Reshaping a minibinder for an IrrE-like domain

The target is an IrrE N-terminal-like domain-containing protein from Clostridia, possibly represented here by just one domain.

Target sequence: MSSNKIKKAVENLKATYNTNNPFVICEHLGITVRERNFNETRKAYFVSIYGQPSITINSNYIEKSKNILCAHELGHIILGHTGVNNFESENQEAEREANLFALYMLFDEDDFDMKFENMTSYLIKYTLDRNIKLASKY

The binder is a 75-residue miniprotein that starts as: MLNQQDAREVVAIAKLIASLSPKDGFVLFMMVYERIRKEGDEEELDMFLESTYMALKYKYEHGDDGSDKSDVRLH

Modelled complex:
Amino acid sequence: MSSNKIKKAVENLKATYNTNNPFVICEHLGITVRERNFNETRKAYFVSIYGQPSITINSNYIEKSKNILCAHELGHIILGHTGVNNFESENQEAEREANLFALYMLFDEDDFDMKFENMTSYLIKYTLDRNIKLASKY
Amino acid sequence: MLNQQDAREVVAIAKLIASLSPKDGFVLFMMVYERIRKEGDEEELDMFLESTYMALKYKYEHGDDGSDKSDVRLH
């Protein structure tokens, strides 16, 4: 999927629900989102049972991190990613698309030296990952 | 620690519990719960309970006519 299609999908969601908060958007879409206290390094997990999605976020992360994790999973749902692929390249592309979705939803493109559409998959992931922090570390 | 294959097994078992007769589903549920209580962790327990709830709720609302689409991703 092109970066412009992902950008437009995000803009449509923000405009429709008048927010960039992925938890609020999930609520409007009827997507279950839960926060749970895990004692492990698991950041989040996603389950779909008979096509019914549920997003679970580790409550020990800071608010910005929880928004990124939620937006990433919401991106998979909105972009129609069905999970199991036979090829590693298709899995990597789905992850790039979900990360780019989260980047468009939660970050201002004007704060960056390049357009998000020109970022490599690595740079997109790095930009998100540097904002993933445990609240309890300090 | 729960890996991707273990997570798929949890989801598969949850769907099986929901597809069996109520008596057999309950027995399987209790066997899996006991194993997780002894040998598992909070993440595995949470995923098992949530997946089982989702599967049972779906079957209650839709009977056996549902799609067999399921997925799990760990982050």

The site centres on a target strand running from K43 to I49. Target F38, Y45, V47, I49 and Y50 offer aromatic and hydrophobic surface, with positively charged R34, R36 and R42 nearby. The binder lays its third helix across this surface and pairs its C-terminal strand with the target's strand.

All structures and effects on binding here are computed predictions, not measurements. Each variant edits the baseline, the best binder so far, and is compared with it.

1. Are L2F, S51E and M54S worth making? Binder L2 hydrogen-bonds through its backbone to target R42, S51 grazes target V47 and I49, and M54 rests on both and on target S54. Not for binding; no change is expected, and the baseline stays. The binder adopts another pose, with F2 on target I49 and Y50 and no lasting contact from the other two positions. The new aromatic contact may offset the lost methionine packing.

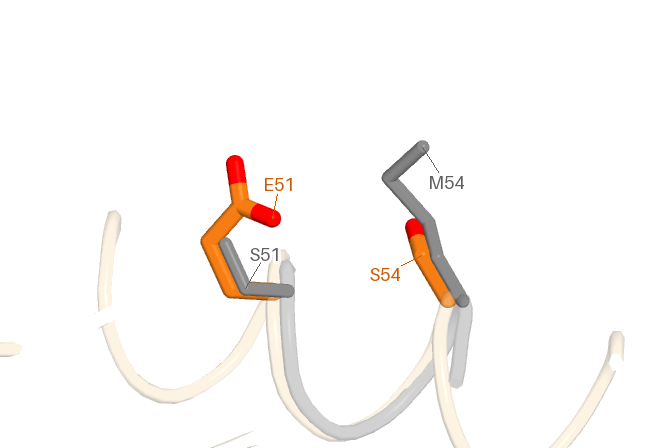
M54S and S51E, with the old binder laid onto the new pose; close-ups show old side chains in gray, new ones in orange and any target residues in blue. Throughout, dashed lines are the polar contacts of just the one model drawn; the text follows the consensus of the predictions, so the two can differ.

2. If E43D, E50D and K59A were made, would binding suffer? Binder E43 and E50 form salt bridges with target R42 and R34 respectively, and K59 lies against target Y50. Yes, binding is predicted to suffer badly. No reliable pose emerges. Aspartate keeps the charge but has less reach, which could strain the bridges, though the lost lysine contact may also matter.

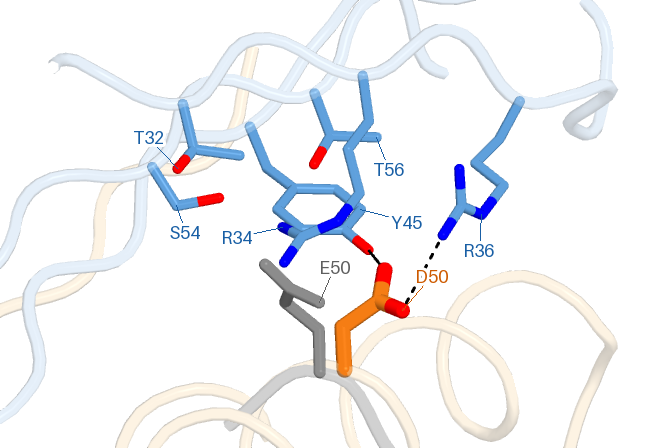
E50D with target R34, R36, Y45 and S54.

3. Is the combination D46W, E50S and V72R neutral for binding? Binder D46 forms salt bridges with target R34 and R36, E50 also pairs with target R34, and V72 touches target V47. No, it is predicted to be very detrimental. The binder shifts, W46 and S50 find no steady partner, and R72 only brushes target E95. Removing both acids facing the arginines plausibly unseats the helix.

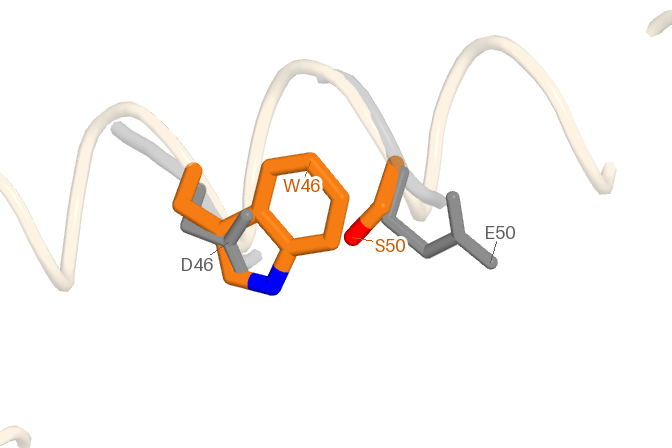
D46W and E50S, with the old binder laid onto the new pose.

4. Is the S19L, M47F and E50L variant a stronger binder? Binder S19 grazes target Y50, M47 rests on target Y45, and E50 bonds with target R34 and S54. No, it is predicted to be weaker. F47 covers target Y45 and V47, L50 meets target R34 and V47, and L19 has no steady contact. The added hydrophobic packing probably fails to repay the lost salt bridge and hydrogen bonds.

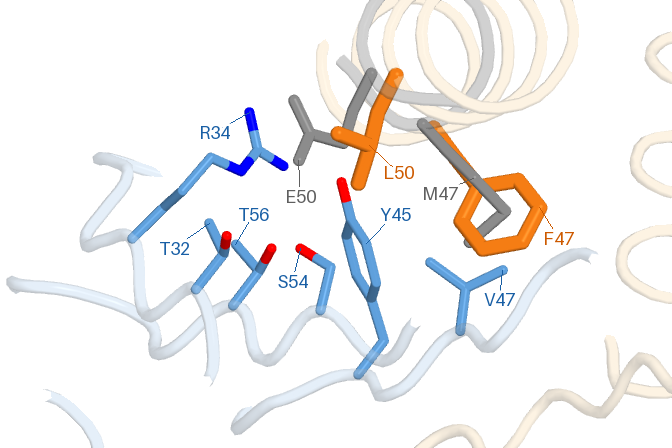
E50L and M47F with target R34, Y45, V47 and S54.

5. True or false: L2Y, Y58V and S70A would cost some binding? Binder L2 bonds through its backbone to target R42, Y58 lies against target Y50 and Q52, and S70 skims target S48, I49 and Y50. True, a large loss is predicted. The binder cannot be placed with confidence. Valine may be too short to replace the ring at 58, though that edit is not isolated.

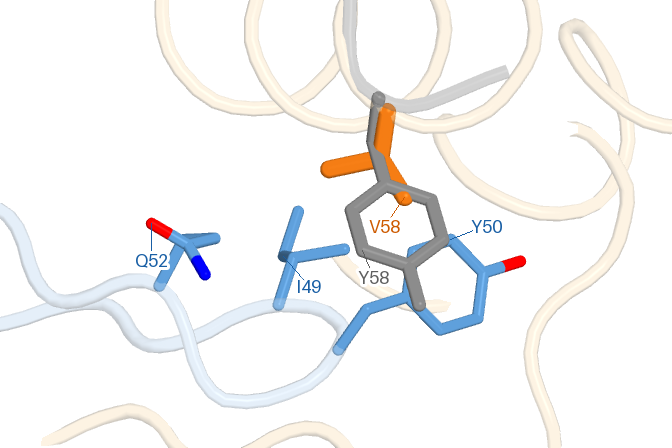
Y58V with target I49, Y50 and Q52.

6. Do E43A, E50N and D71T rate as positive, negative or null for affinity? Binder E43 and E50 pair with target R42 and R34, while D71 bonds backbone to backbone with target S48. Positive, by prediction, and this becomes the baseline. A43 still touches target F38 and R42, and N50 keeps the hydrogen bond to target S54. T71 preserves the strand pairing, contacts target F46 and T82, and hydrogen-bonds to the latter's backbone. Threonine suits strands, and its new contacts may outweigh the lost salt bridges.

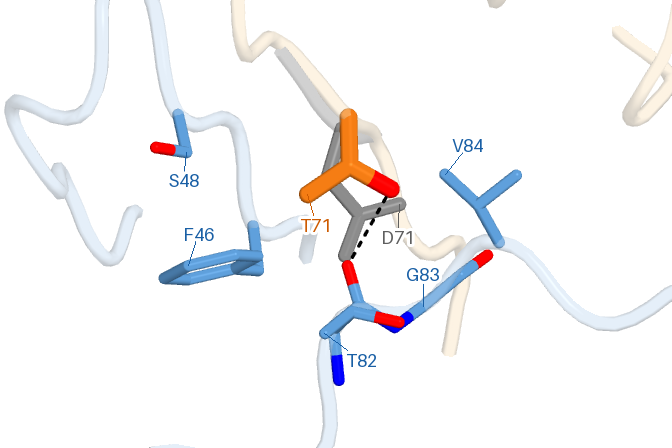
D71T with target F46, S48 and T82.

7. Are D46Y, M54N and S67Y worth trying? Binder D46 bonds with target R34 and Y45, M54 covers target V47, I49, Q52 and S54, and S67 just reaches target Y50. Probably not; binding is predicted to fall sharply. There is no dependable pose to inspect. Losing the acid beside an arginine and putting a polar amide on a hydrophobic patch are both plausible causes.

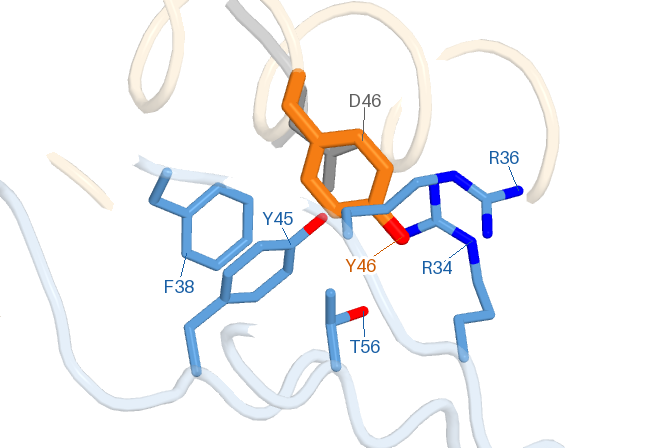
D46Y laid onto the baseline pose, with target R34, R36, F38 and Y45.

8. Would binding suffer with A43S, M47R and N50E? Binder A43 sits against target F38 and R42, M47 against target Y45 and V47, and N50 against target R34 and S54. Yes, a steep drop is predicted. No convincing complex forms. Arginine at 47 is a reasonable suspect, since it brings positive charge to a hydrophobic spot near the target's own arginines.

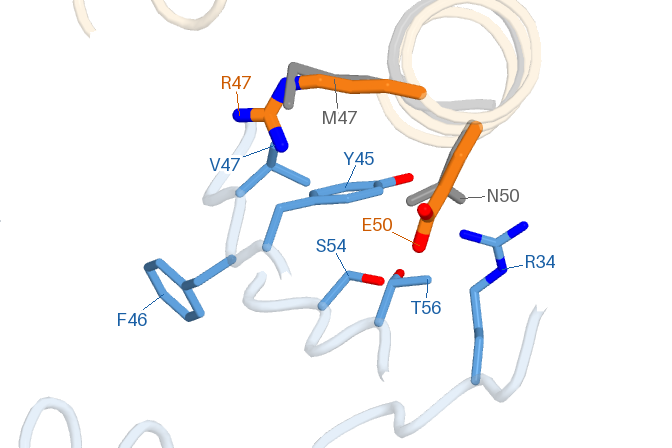
N50E and M47R laid onto the baseline pose, with target R34, Y45, V47 and S54.

9. Are K38A and M47L neutral as far as binding goes? Binder K38, in the second helix, has no steady target contact, while M47 rests on target Y45 and V47. No, they are predicted to be beneficial, and both join the baseline. L47 keeps the same partners; elsewhere, binder E42 gains a hydrogen bond to the backbone of target N39, and binder D65 reaches target Y50. The less flexible leucine may settle the helix, although K38A could help indirectly.

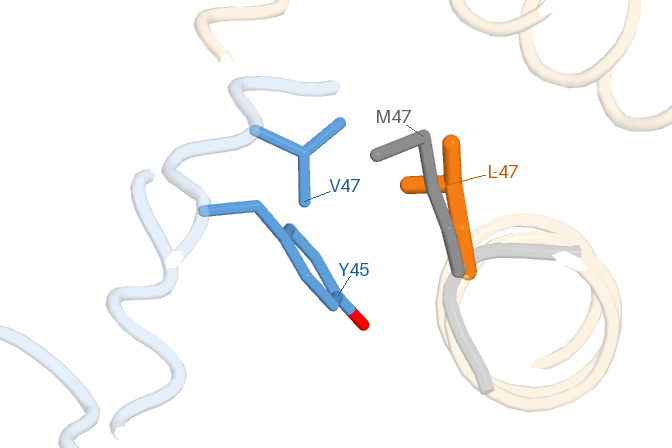
M47L with target Y45 and V47.

10. Do L2Y, N50W and L74Y make a stronger binder? Binder L2 and L74 contact target R42, and N50 touches target R34 while hydrogen-bonding to target Y45 and S54. No, the modelled binding is weaker. W50 spreads over target T32, R34 and S54 but loses the bond to Y45. Y74 adds contact with target Y45, and Y2 only skims target R42. Bulk may displace the helix, since binder D46 and M54 each lose some packing.

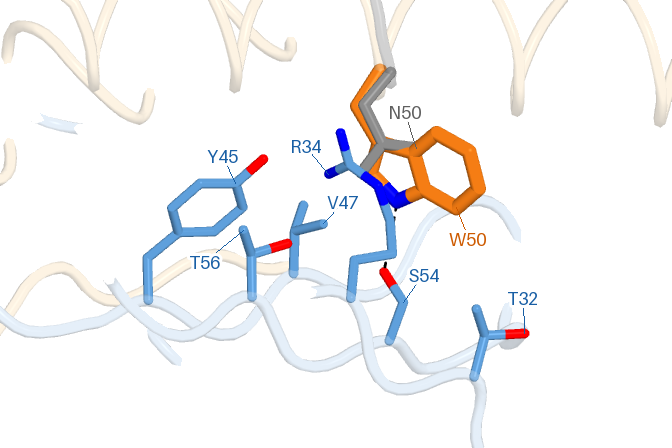
N50W with target T32, R34, Y45 and S54.

11. True or false: L47Y and S51H would cost the binder some of its hold? Binder L47 lies on target Y45 and V47, and S51 lightly touches target V47 and I49. True, the computed loss is large. The binder moves to another pose, where neither new residue keeps a target contact. This face of the helix probably lacks room for the two rings together.

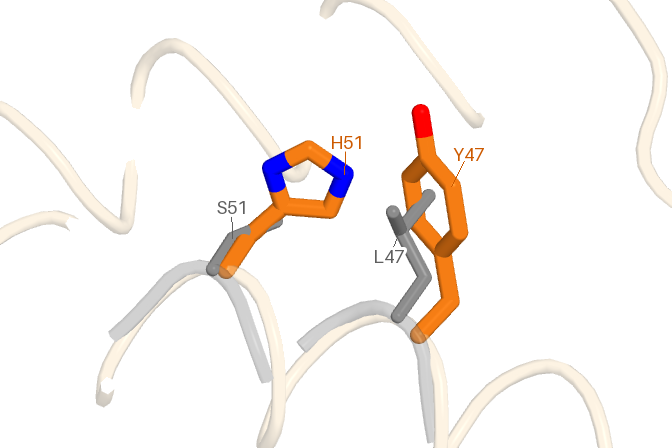
L47Y and S51H, with the old binder laid onto the new pose.

12. Are L47M and N50E, which restore starting residues, positive, negative or null for affinity? Binder L47 touches target Y45 and V47, and N50 hydrogen-bonds to target Y45 and S54. Negative is the prediction. M47 keeps the packing and regains a backbone bond to target Y45. E50 recovers the salt bridge to target R34 but lacks asparagine's bond to target Y45. Fit seems to matter more here than charge pairing, though the two edits cannot be separated.

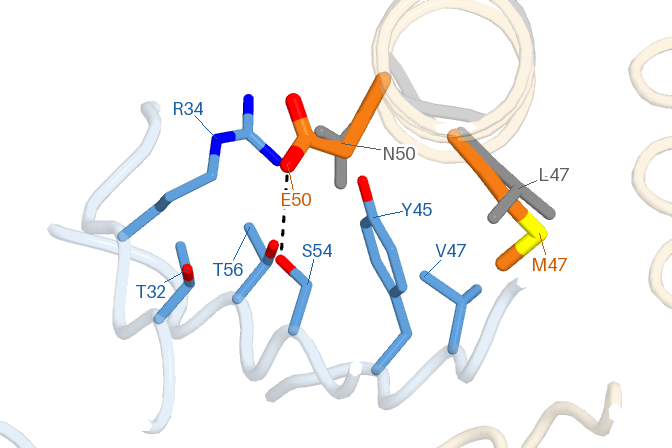
N50E and L47M with target R34, Y45, V47 and S54.

13. Is it worth making S51A, D65N and S67K? Binder S51 grazes target V47 and I49, D65 leans on target Y50, and S67 has no steady partner. Probably, yes. A gain in binding is predicted, and all three enter the baseline. A51 brushes target I49, N65 stays on target Y50, and K67 just reaches that ring. The contacts hardly explain the gain; alanine may stabilize the helix and suit its hydrophobic neighbours.

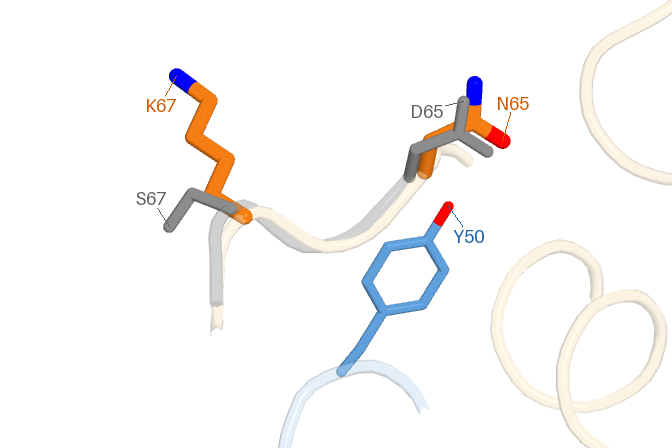
D65N and S67K with target Y50.

14. If M54I and Y58K were made, would binding suffer? Binder M54 covers target V47, I49 and S54, and Y58 meets target Y50 and Q52. Yes, it is expected to suffer greatly. The binder's placement becomes uncertain. Branched isoleucine may not match methionine's reach, and lysine lacks tyrosine's flat packing face, so either could loosen this end of the helix.

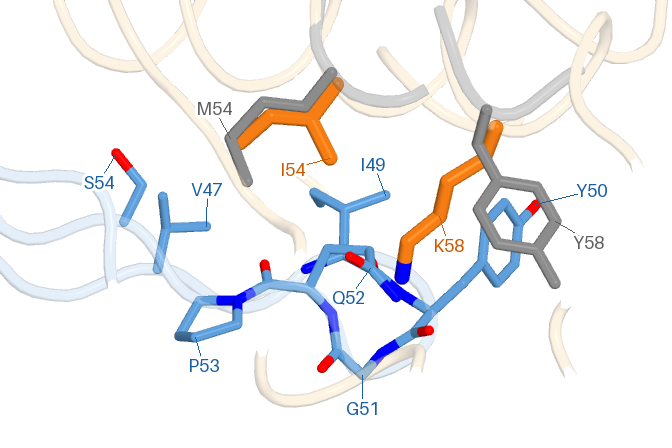
M54I and Y58K laid onto the baseline pose, with target V47, I49, Y50 and Q52.

15. Is the pair E42Q and A55T neutral for binding? Binder E42 touches target F38 and hydrogen-bonds to target N39, while A55 skims target I49. No, it is predicted to be strongly detrimental. Neither new residue holds a contact, and binder K69 loses its backbone bond to target G51. Threonine, bulkier and less suited to helices than alanine, may disturb the fit, but E42Q could contribute.

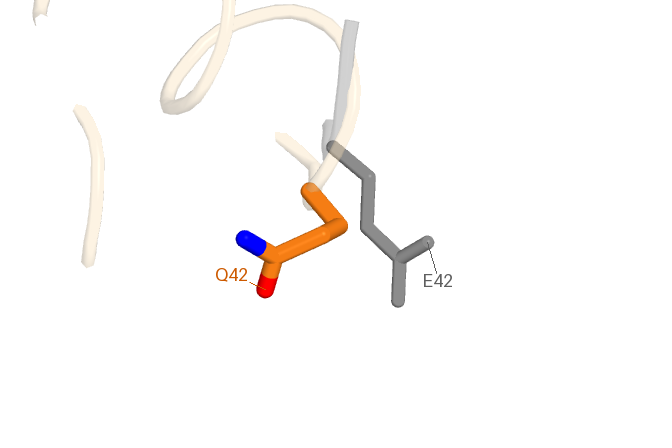
E42Q, with the old binder laid onto the new pose.

16. Is the M1R and E42K variant a stronger binder? Binder M1 touches target T41, and E42 contacts target F38 and N39. No, it is predicted to bind about as well, and the baseline stays. R1 has no lasting contact, and K42 stays on target F38 without the hydrogen bond. Negative charge at 42 therefore seems dispensable, which casts more suspicion on A55T in the previous variant.

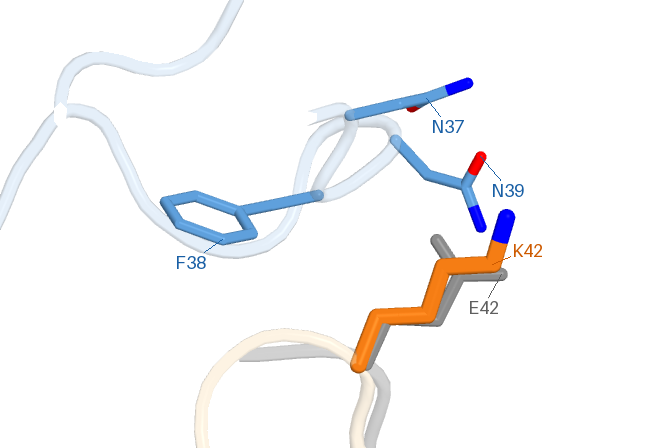
E42K with target N37, F38 and N39.

17. True or false: D46Y, Y58K and K67I would cost some binding? Binder D46 bonds with target R34, R36 and Y45, Y58 rests on target Y50 and Q52, and K67 grazes target Y50. True, a heavy loss is expected. No trustworthy pose results. D46Y and Y58K each appeared in an earlier sharp decline, suggesting that the acid, the ring or both help anchor the helix.

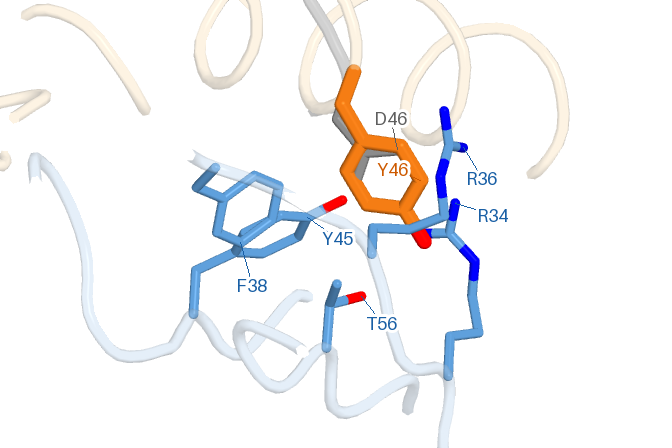
D46Y laid onto the baseline pose, with target R34, R36, F38 and Y45.

18. How do V11Y, L47E and L74E rate for affinity: positive, negative or null? Binder V11 brushes target V47 and I49, L47 lies on target Y45 and V47, and L74 touches target R42. Strongly negative, as modelled. The pose changes, leaving Y11 and E47 without steady partners and E74 only grazing target K43. A charge at 47 probably suits the hydrophobic patch poorly, though the other edits may share the cost.

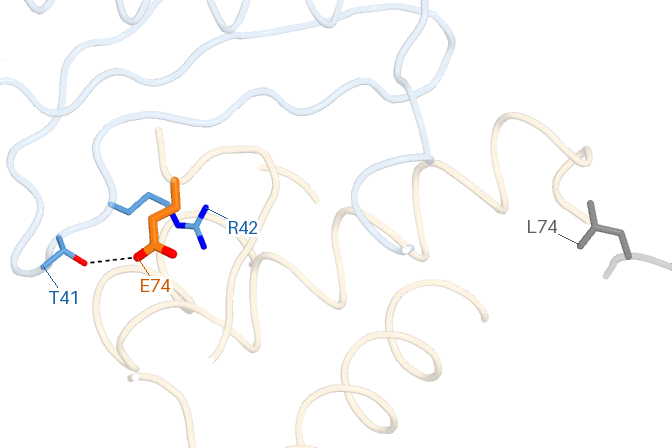
L74E with target T41 and R42, the old binder laid onto the new pose.

19. Are D68I and K69I worth making? In the loop before the binder's strand, D68 leans on target Y50 and K69 bonds backbone to backbone with target G51. Probably not; binding is predicted to fall. Both isoleucines keep those interactions, so the contacts do not explain the result. Adjacent branched, hydrophobic side chains may suit this loop less than polar ones.

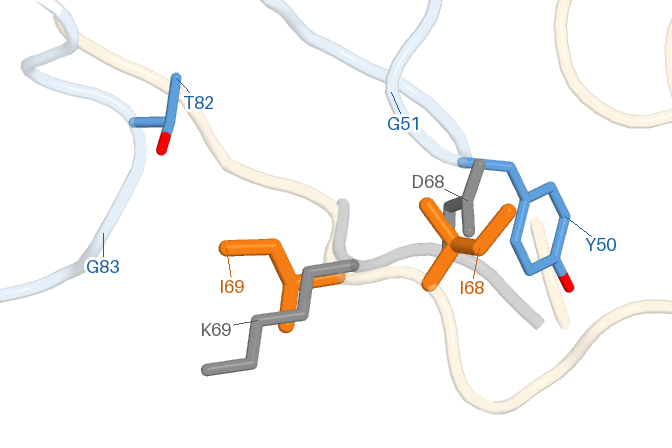
K69I and D68I with target Y50, G51, T82 and G83.

The best design is variant 13, which carries K38A, E43A, M47L, E50N, S51A, D65N, S67K and D71T. It is predicted to bind far better than the start, with a confidently modelled interface.

Final sequence: MLNQQDAREVVAIAKLIASLSPKDGFVLFMMVYERIRAEGDEAELDLFLNATYMALKYKYEHGDNGKDKSTVRLH

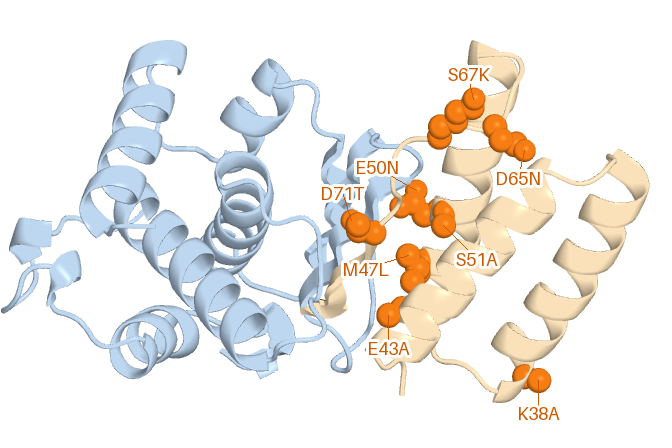
The whole final complex, with the target pale blue, the binder pale orange and side chains that differ from the start as orange spheres.

The predictions favor a binder that holds this target with both a helix and a paired strand, although every preference is inferred from edits made in groups. On the binder's helix, they favor aspartate at 46 facing target R34 and R36, leucine at 47 on target Y45 and V47, and asparagine at 50 hydrogen-bonding to target Y45 and S54. Methionine at 54 covers target V47 and I49, and tyrosine at 58 meets target Y50 and Q52. Small alanines suit binder positions 43, 51 and 55, while 42 appears to accept either charge.

Along the strand, binder T71, R73 and H75 make backbone bonds to target S48, F46, A44 and K43. Binder R73 adds a salt bridge to target E73, and hydrophobic V72 and L74 rest on target V47 and R42 respectively.

The predictions disfavor variants with an aromatic in place of the binder's acid at 46, a charge or ring at 47, a large hydrophobic residue at 50, no ring at 58, or isoleucines at 68 and 69. Overall, they favor a compact, well-matched helix face over extra bulk or extra salt bridges.